Q: What are the two molecules here?

A: The target is an S-protein homolog from lamiids, a group of flowering plants, and the binder is a 63-residue helical minibinder.
Target sequence: MTTTTTTTATVVVSVLSLLFHISAGETYVYDNGLKATLFPNIEITLANDYHRPIYFMCKNTDKDKKLHPLGVGETYRFNFTQVAFPMRWCFLYINSHTHGFLWVYNMRSRCTKCFWSITNFPNLYRTDRVRWERQKLFLPLGFDITQFLVRESSLWP
Starting binder sequence: NEDDFEYDVFMALDRLMDLYEAGELTEEDVDEAEEMLDDSGDIDPDRREMYREYLEQLKALFE

The predicted pose of the binder on its target:
């Protein structure tokens, strides 16, 4: 009944060592005391599927905090490494009625390549449902969006 | 002013992320943000829960 104890333990240790070696080349090993996590590369794609140029600024895009144009039919793509449960935001300006902040990546994201289609509102592609789902922008009352526009007169009616 | 309350939470979380990436995040910083979330006005309940989950994961870094 217990005749396999030593052999089984040896095989288990060897398999665990092999799995650890295989993982070390591509991922950081995860241990109990520290959340030594995989550092997955998250890719965000914003596609302008609207009929006009839109403008955006994302936390990871540059230091100037300026809105960047995204022309009709153009896409913008950026990456970041998920180090500790990151949340990433962009500010979107679609038109005078539709602009504000968007969590382009949050705790509920299930994508490593996350696709956004911007029409008159932002849409996230749900791979698990094979469809686009509308997402909400938020903008506090009295927020001065002109600091992001930096004298971009074409954005004002 | 649901967007006002959510913006306050948004700014607090963004600050915590910056502190974390700089290696300067403390448990006190996370506790302060948690108090602010608890004291905030009406925010969509599902989004409030998402923010709380984030704060709980940050707190786990200090355990």
């Amino acid at each position: 009944m217990t005749t396999t104890t030593t052999t089984t333990a040896t095989v288990v240790v060897s398999v665990l060592s092999l799995l650890f070696h295989i993982s070390a080349g591509e991922t950081y090993v995860y241990d109990n005391g520290l959340k030594a996590t995989l550092f997955p590369n998250i890719e965000i794609t914003l596609a302008n599927d609207y009929h006009r140029p839109i403008y955006f600024m994302c936390k990871n895009t540059d230091k100037d905090k300026k809105l960047h144009p995204l022309g009709v039919g153009e896409t913008y793509r950026f990456n970041f490494t998920q180090v500790a449960f990151p949340m990433r935001w962009c500010f979107l300006y679609i038109n005078s009625h539709t602009h504000g902040f968007l969590w382009v990546y949050n705790m509920r994201s299930r994508c490593t390549k996350c696709f956004w289609s911007i029409t008159n509102f932002p849409n996230l592609y749900r791979t698990d449902r094979v469809r686009w789902e509308r997402q909400k922008l938020f903008l506090p009352l009295g927020f001065d969006i002109t600091q992001f526009l930096v004298r971009e007169s074409s954005l004002w009616p | 002013n649901e967007d006002d309350f959510e913006y306050d939470v948004f700014m607090a979380l963004d600050r915590l992320m910056d502190l974390y990436e700089a290696g300067e995040l403390t448990e006190e910083d996370v506790d302060e943000a948690e108090e602010m979330l608890d004291d905030s006005g009406d925010i969509d309940p599902d989004r409030r829960e998402m923010y709380r989950e984030y704060l709980e994961q940050l707190k786990a870094l200090f355990e």
Every structure and every outcome discussed here is computed, not measured, and may be wrong.

Q: What does the binding site look like?

A: The target offers a greasy, aromatic surface with basic residues around it. Binder helix 1 runs from the target's F138–L141 loop, where D3, D4, E6 and Y7 sit, past F10 among target W89, F101, W103 and F138, to D14 and D18, which pair with target K59. Binder helix 3 brings Y51 to target W103, Y54 to target F85, M87 and M107, and the acids D46 and E53 to target R108.

Q: Start at the binder's first residue. N1 lies in the loop before helix 1 and packs against target L141. What does the replacement N1D do?

A: The modelled interface deteriorates, so N1 stays. D1 has only slight contact with target L141, although binder L13 now packs on target W103. A likely reason is that a charged side chain is a poorer neighbor for a greasy leucine than a neutral one.

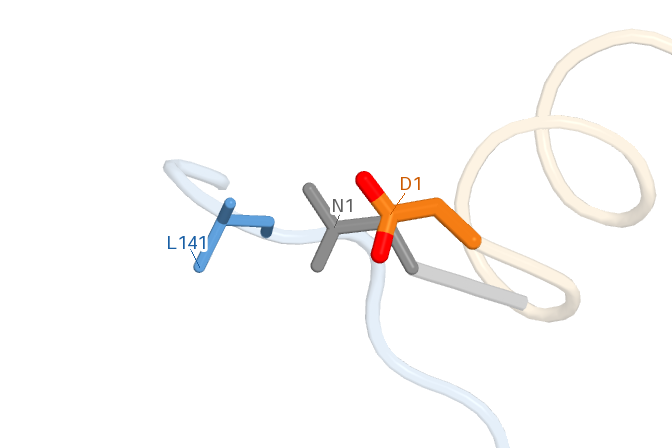
Close-up of N1D, with the old side chain gray, the new one orange and target residue L141 blue. Only one of the repeated predictions is pictured each time, with dashes for its possible hydrogen bonds; only those that persist from model to model count as bonds in the text.

Q: Next comes a double variant, M17V/M50E. M17, on helix 1, only grazes target M87, while M50, on helix 3, packs on target N106 and R108. How does the pair fare?

A: It is disfavored by the calculation, and neither replacement is kept. V17 still just grazes target M87. E50 keeps the packing on N106 and R108 and adds a hydrogen bond to N106, so the contacts do not explain the loss. Nor can it be pinned on one replacement, since the two are tried together.

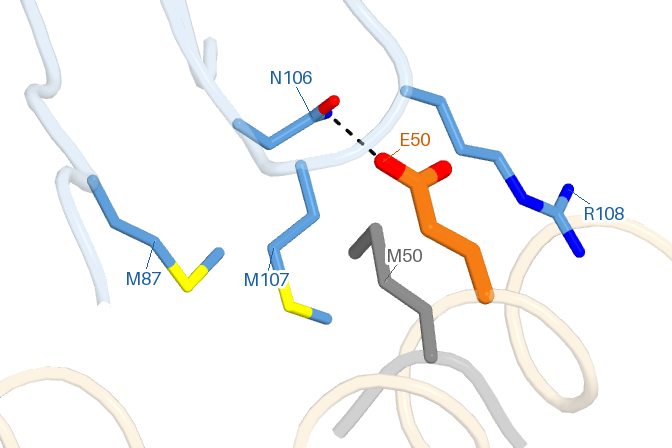
Close-up of M50E beside target residues M87, N106, M107 and R108.

Q: R47 sits on helix 3 and makes only slight contact with target W103 and F138. What if it becomes asparagine, R47N?

A: The calculation sees no clear difference, and R47 remains. N47 has no lasting contact with the target, and the salt bridge between binder E21 and target R88 disappears from the model. The likely reading is that the arginine's faint touches contribute little.

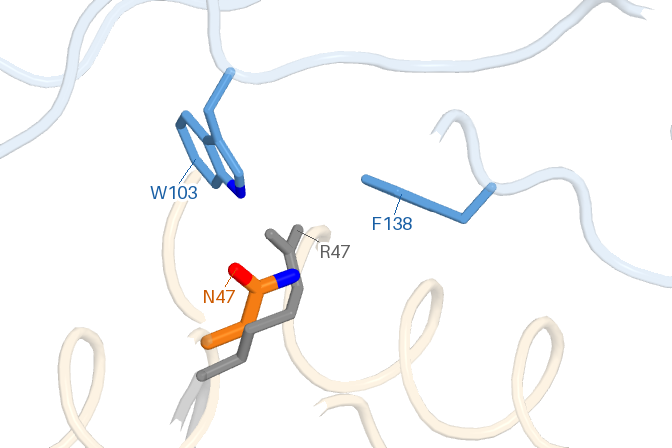
Close-up of R47N beside target residues W103 and F138.

Q: Now L13R/D14Q, side by side on helix 1. L13 has no lasting target contact in the best design so far. D14 packs on target K59 and W89, forms a salt bridge with K59 and hydrogen-bonds to W89. What follows?

A: This variant is predicted to destabilize the complex strongly, and it is dropped. The model does not settle on a trustworthy placement for it, so no new contacts can be read. One plausible factor is charge: the pair adds a positive side chain and removes a negative one near the basic K59. The two effects cannot be separated.

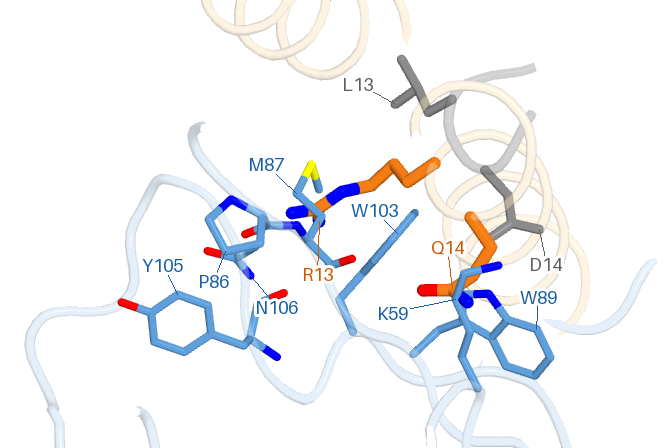
L13R and D14Q laid onto the earlier design's pose, near target residues K59, P86, M87, W89, W103, Y105 and N106.

Q: Return to position 17, where methionine only grazes target M87. What does M17H do on its own?

A: It is favored by the calculation and becomes part of the best design so far. H17 packs on target K59 and R88, and binder L13 gains packing on target W103. Histidine is both aromatic and polar, which probably suits a spot beside two long, basic side chains better than methionine does.

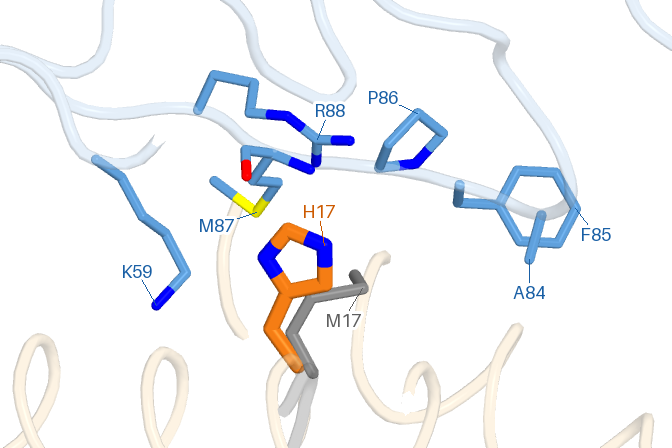
Close-up of M17H beside target residues K59, A84, F85, P86, M87 and R88.

Q: E49, on helix 3, barely reaches target R108. What about the shorter acid, E49D?

A: The prediction hardly moves, and E49 is retained for now. D49 has the same faint contact with target R108, while its neighbor E53 picks up packing on target M107. The charge is unchanged and the contact was slight to begin with, which probably explains the flat result.

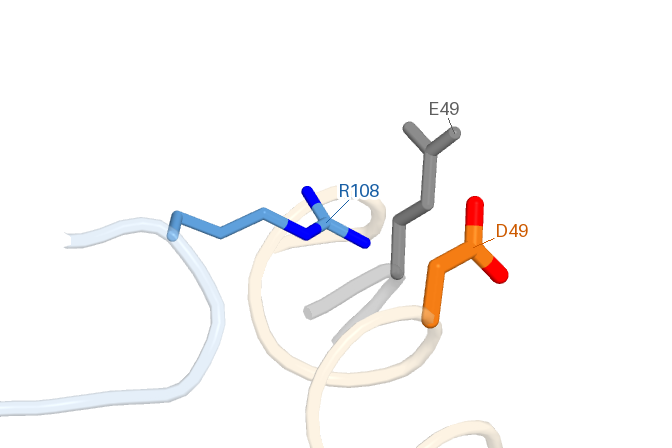
Close-up of E49D beside target residue R108.

Q: With H17 now packing on target K59 and R88, what does H17N do?

A: The modelled interface deteriorates, and H17 stays. N17 only skims target F85, M87 and R88, and binder L13 loses its packing on W103. Two gains elsewhere, a hydrogen bond from the D46 backbone to target R108 and packing of binder L61 on target F85, do not make up for this. Asparagine is polar too, but it is smaller and has no ring, so it probably fills the spot less well.

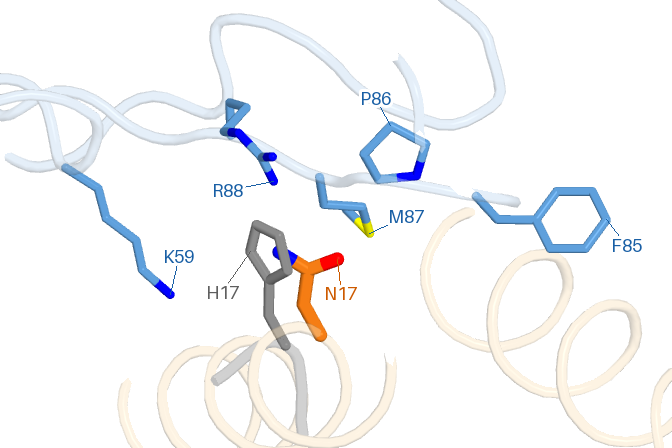
Close-up of H17N beside target residues K59, F85, P86, M87 and R88.

Q: Position 47 again, this time with a greasy side chain: R47V. The arginine still has just its light touches on target W103 and F138. What happens?

A: The variant is predicted to destabilize the complex by a wide margin, so R47 is kept. V47 has no lasting target contact, but neither did N47, which cost nothing clear. Losing the arginine's touches is therefore not a sufficient explanation. Binder L13 also lets go of W103 and H17 of R88, yet the contacts do not show why valine would cause that.

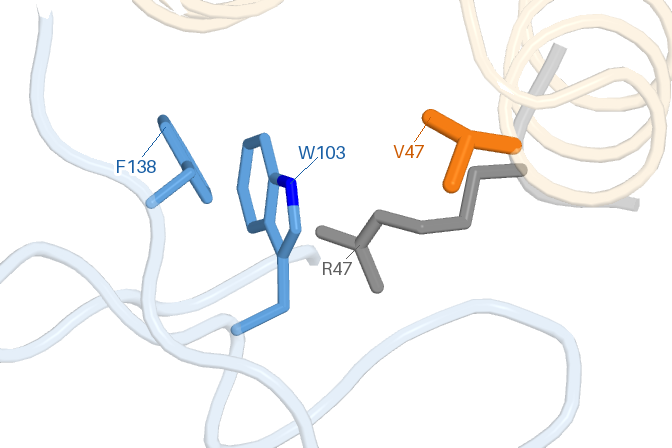
Close-up of R47V beside target residues W103 and F138.

Q: Y7, on helix 1, packs on target F101, P140 and F143. Can a flexible, greasy methionine replace it, as Y7M?

A: It is disfavored by the calculation, and Y7 stays. M7 still packs on F101 and P140 but loses F143. Binder Y20 gains packing on target F85, and the D46 backbone gains a hydrogen bond to R108, without rescuing the variant. The likely cost is the tyrosine's ring, which suits an aromatic neighbor such as F143.

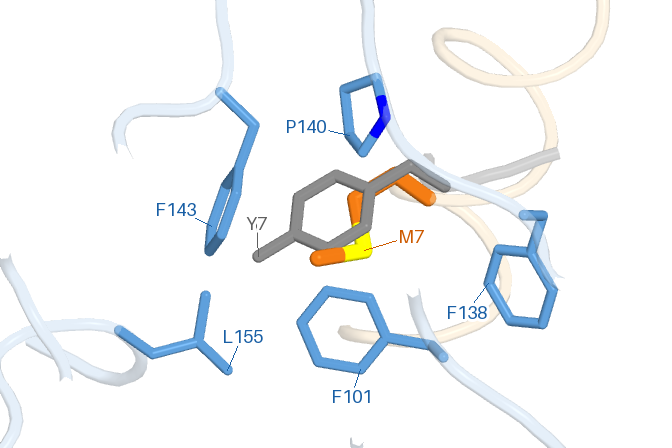
Close-up of Y7M beside target residues F101, F138, P140, F143 and L155.

Q: What about H17F/Q57V? H17 packs on target K59 and R88, and Q57, near the end of helix 3, packs on target M107.

A: The modelled interface deteriorates, and both original residues remain. F17 packs on K59, R88 and also F85, while V57 keeps M107. Binder L13, however, loses W103. Phenylalanine keeps a ring but gives up histidine's polarity beside two charged residues, which may matter, though the paired replacement leaves open which position is at fault.

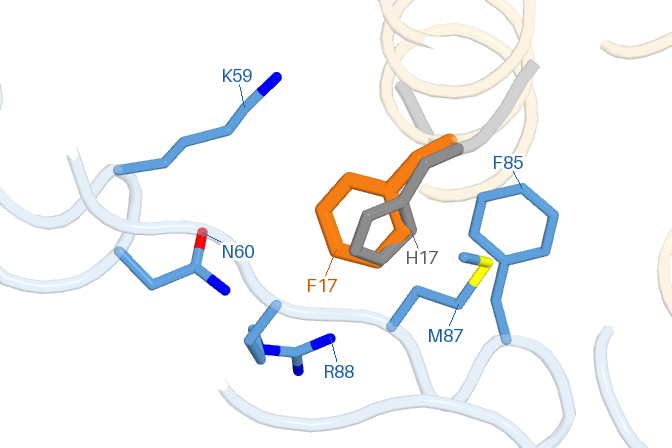
Close-up of H17F beside target residues K59, N60, F85, M87 and R88.

Q: Y54, on helix 3, packs on target F85, M87 and M107. What does removing only its hydroxyl, in Y54F, do?

A: This replacement is predicted to stabilize the complex, and it is carried forward. F54 keeps all three contacts and adds target P86, while binder Y20 gains packing on F85. With greasy residues all around, a side chain without a polar group is probably the better match.

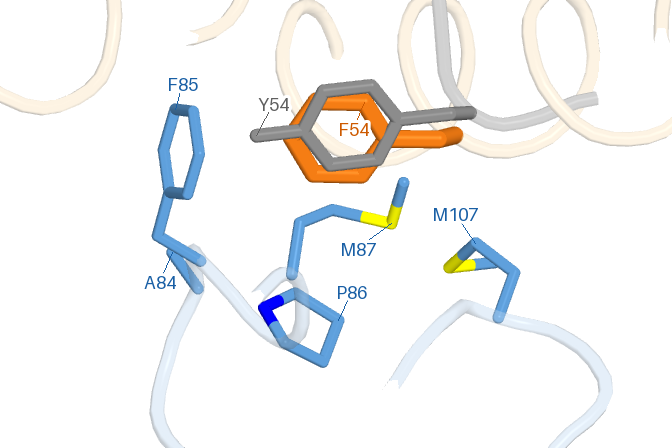
Close-up of Y54F beside target residues A84, F85, P86, M87 and M107.

Q: Y7 still packs on target F101, P140 and F143. Histidine has a ring too, so how does Y7H do?

A: Much worse: it is strongly disfavored by the calculation, and Y7 stays. H7 holds F101 and P140 but, like M7, loses F143. Elsewhere, binder Y20 gains packing on target V83 and M50 loses M87. Histidine's ring is smaller and more polar than tyrosine's, probably a poor trade on this greasy patch.

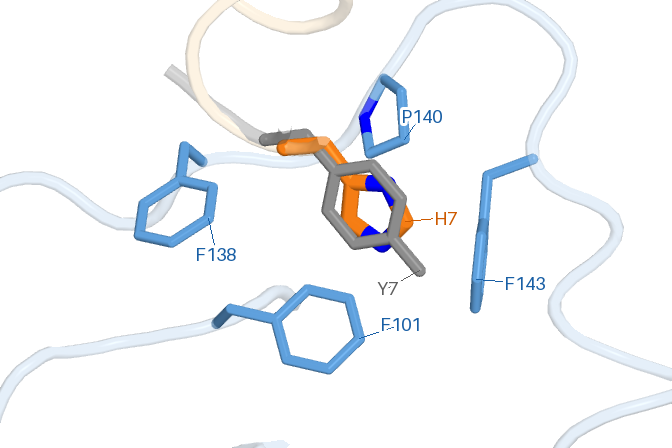
Close-up of Y7H beside target residues F101, F138, P140 and F143.

Q: E53, on helix 3, forms a salt bridge with target R108. What does reversing its charge, with E53K, do?

A: The variant is predicted to destabilize the complex, and E53 is kept. K53 has no lasting target contact, and binder M50 loses M87, though the D46 backbone gains a hydrogen bond to R108. The simplest inference is that lysine and arginine, both positive, repel each other where an attraction used to be.

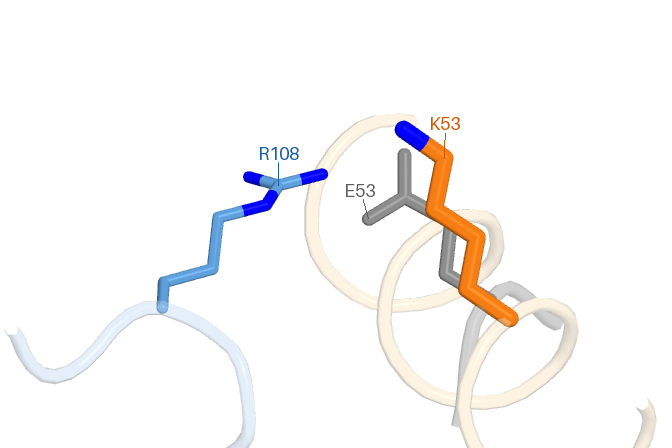
Close-up of E53K beside target residue R108.

Q: Does Y7M look any different now that the best design so far carries F54? Y7 has the same three partners, target F101, P140 and F143.

A: It fares badly again, and this time the modelled interface deteriorates by a large margin. Y7 remains. M7 once more keeps F101 and P140 without F143, and binder M50 loses its packing on target M107. The same inference holds: methionine does not replace the tyrosine's ring beside F143.

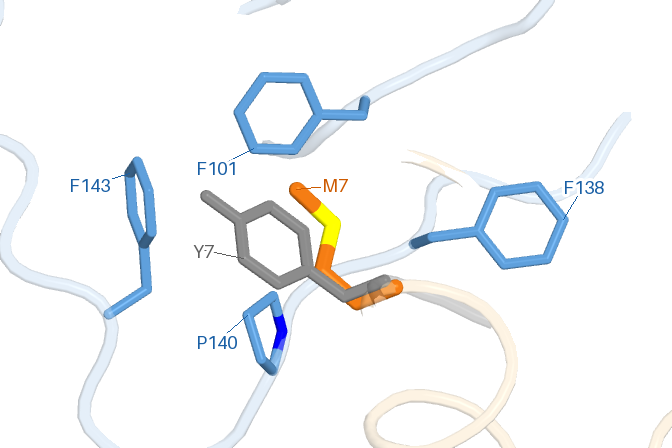
Close-up of Y7M beside target residues F101, F138, P140 and F143.

Q: Q57 packs on target M107 alone. What does a large aromatic side chain bring there, in Q57Y?

A: It is favored by the calculation and joins the best design so far. Y57 keeps M107, adds packing on target A84 and P86, and its side chain hydrogen-bonds to the backbone of target V83. Tyrosine probably works because it offers a broad ring for greasy neighbors and a polar group as well.

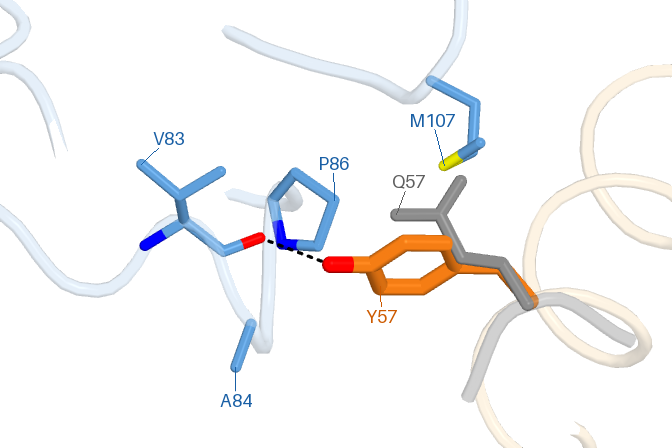
Close-up of Q57Y beside target residues V83, A84, P86 and M107.

Q: E6, on helix 1, packs on target F138. What does the shorter, uncharged asparagine do, in E6N?

A: The complex is predicted to be strongly destabilized, and E6 stays. N6 hardly meets F138, and nearby binder D3 loses its packing on F138 and L139 along with its hydrogen bond to the L139 backbone. The shorter side chain probably reaches F138 less well; why D3 lets go too is not clear from the contacts.

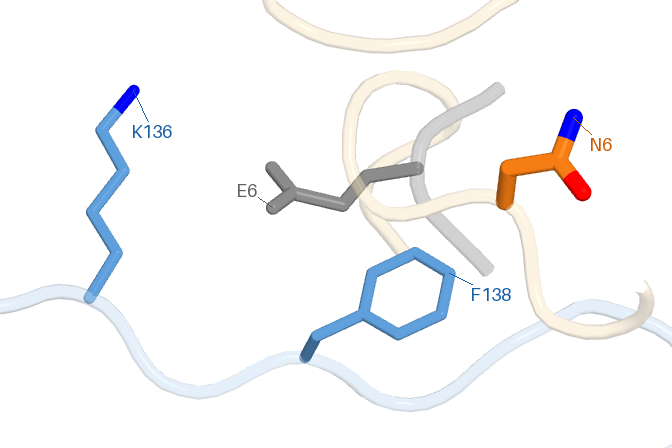
Close-up of E6N beside target residues K136 and F138.

Q: And M36T/E49D? M36 is on helix 2, with no lasting target contact, and E49 only grazes target R108.

A: The modelled interface improves, and both replacements are carried forward. Neither position changes its contacts: T36 still has none that last, and D49 still grazes R108. Binder D14 gains packing on target W89, while D3 loses a salt bridge with target K136. The contacts do not explain the gain. E49D made no clear difference earlier, which hints at M36T, but that test used a different background, so the credit stays open.

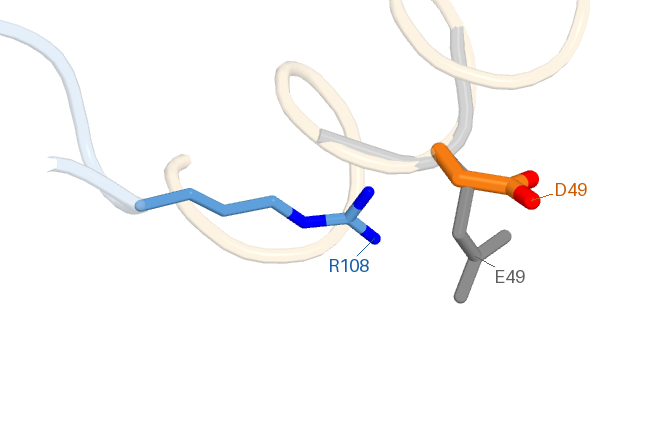
Close-up of E49D beside target residue R108.

Q: Which design is the best overall, then?

A: The one carrying M17H, Y54F, Q57Y, M36T and E49D. It is predicted to be far better than the starting design, and its modelled placement is a confident one, though still only a model.
Final binder sequence: NEDDFEYDVFMALDRLHDLYEAGELTEEDVDEAEETLDDSGDIDPDRRDMYREFLEYLKALFE

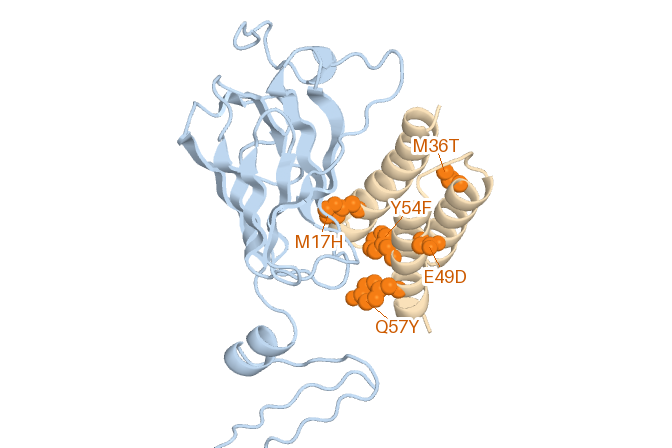
The whole final complex, target pale blue and binder pale orange, with the side chains that differ from the start as orange spheres.

Q: What does this target want from a binder?

A: The predictions favor greasy, aromatic side chains over its greasy surface and acids facing its basic residues. On helix 1, they favor tyrosine at position 7, against target F101, P140 and F143; both methionine and histidine lose F143 and fare worse. Position 6 favors glutamate over the shorter asparagine, with D3 holding the same loop. Position 17, beside target K59 and R88, favors histidine; asparagine does worse, and phenylalanine and valine fail only in company with other replacements.

On helix 3, position 54 favors phenylalanine among target F85, P86, M87 and M107, and position 57 favors tyrosine, which both packs and hydrogen-bonds. Position 53 favors an acid facing target R108, and lysine there is best avoided. D14 and D18 pair with target K59 in the model, but D14 is tested only together with L13, and D18 not at all.

Positions with little contact still need care. At 47, asparagine is tolerated and valine is not, and the gain from M36T/E49D has no visible cause at the interface.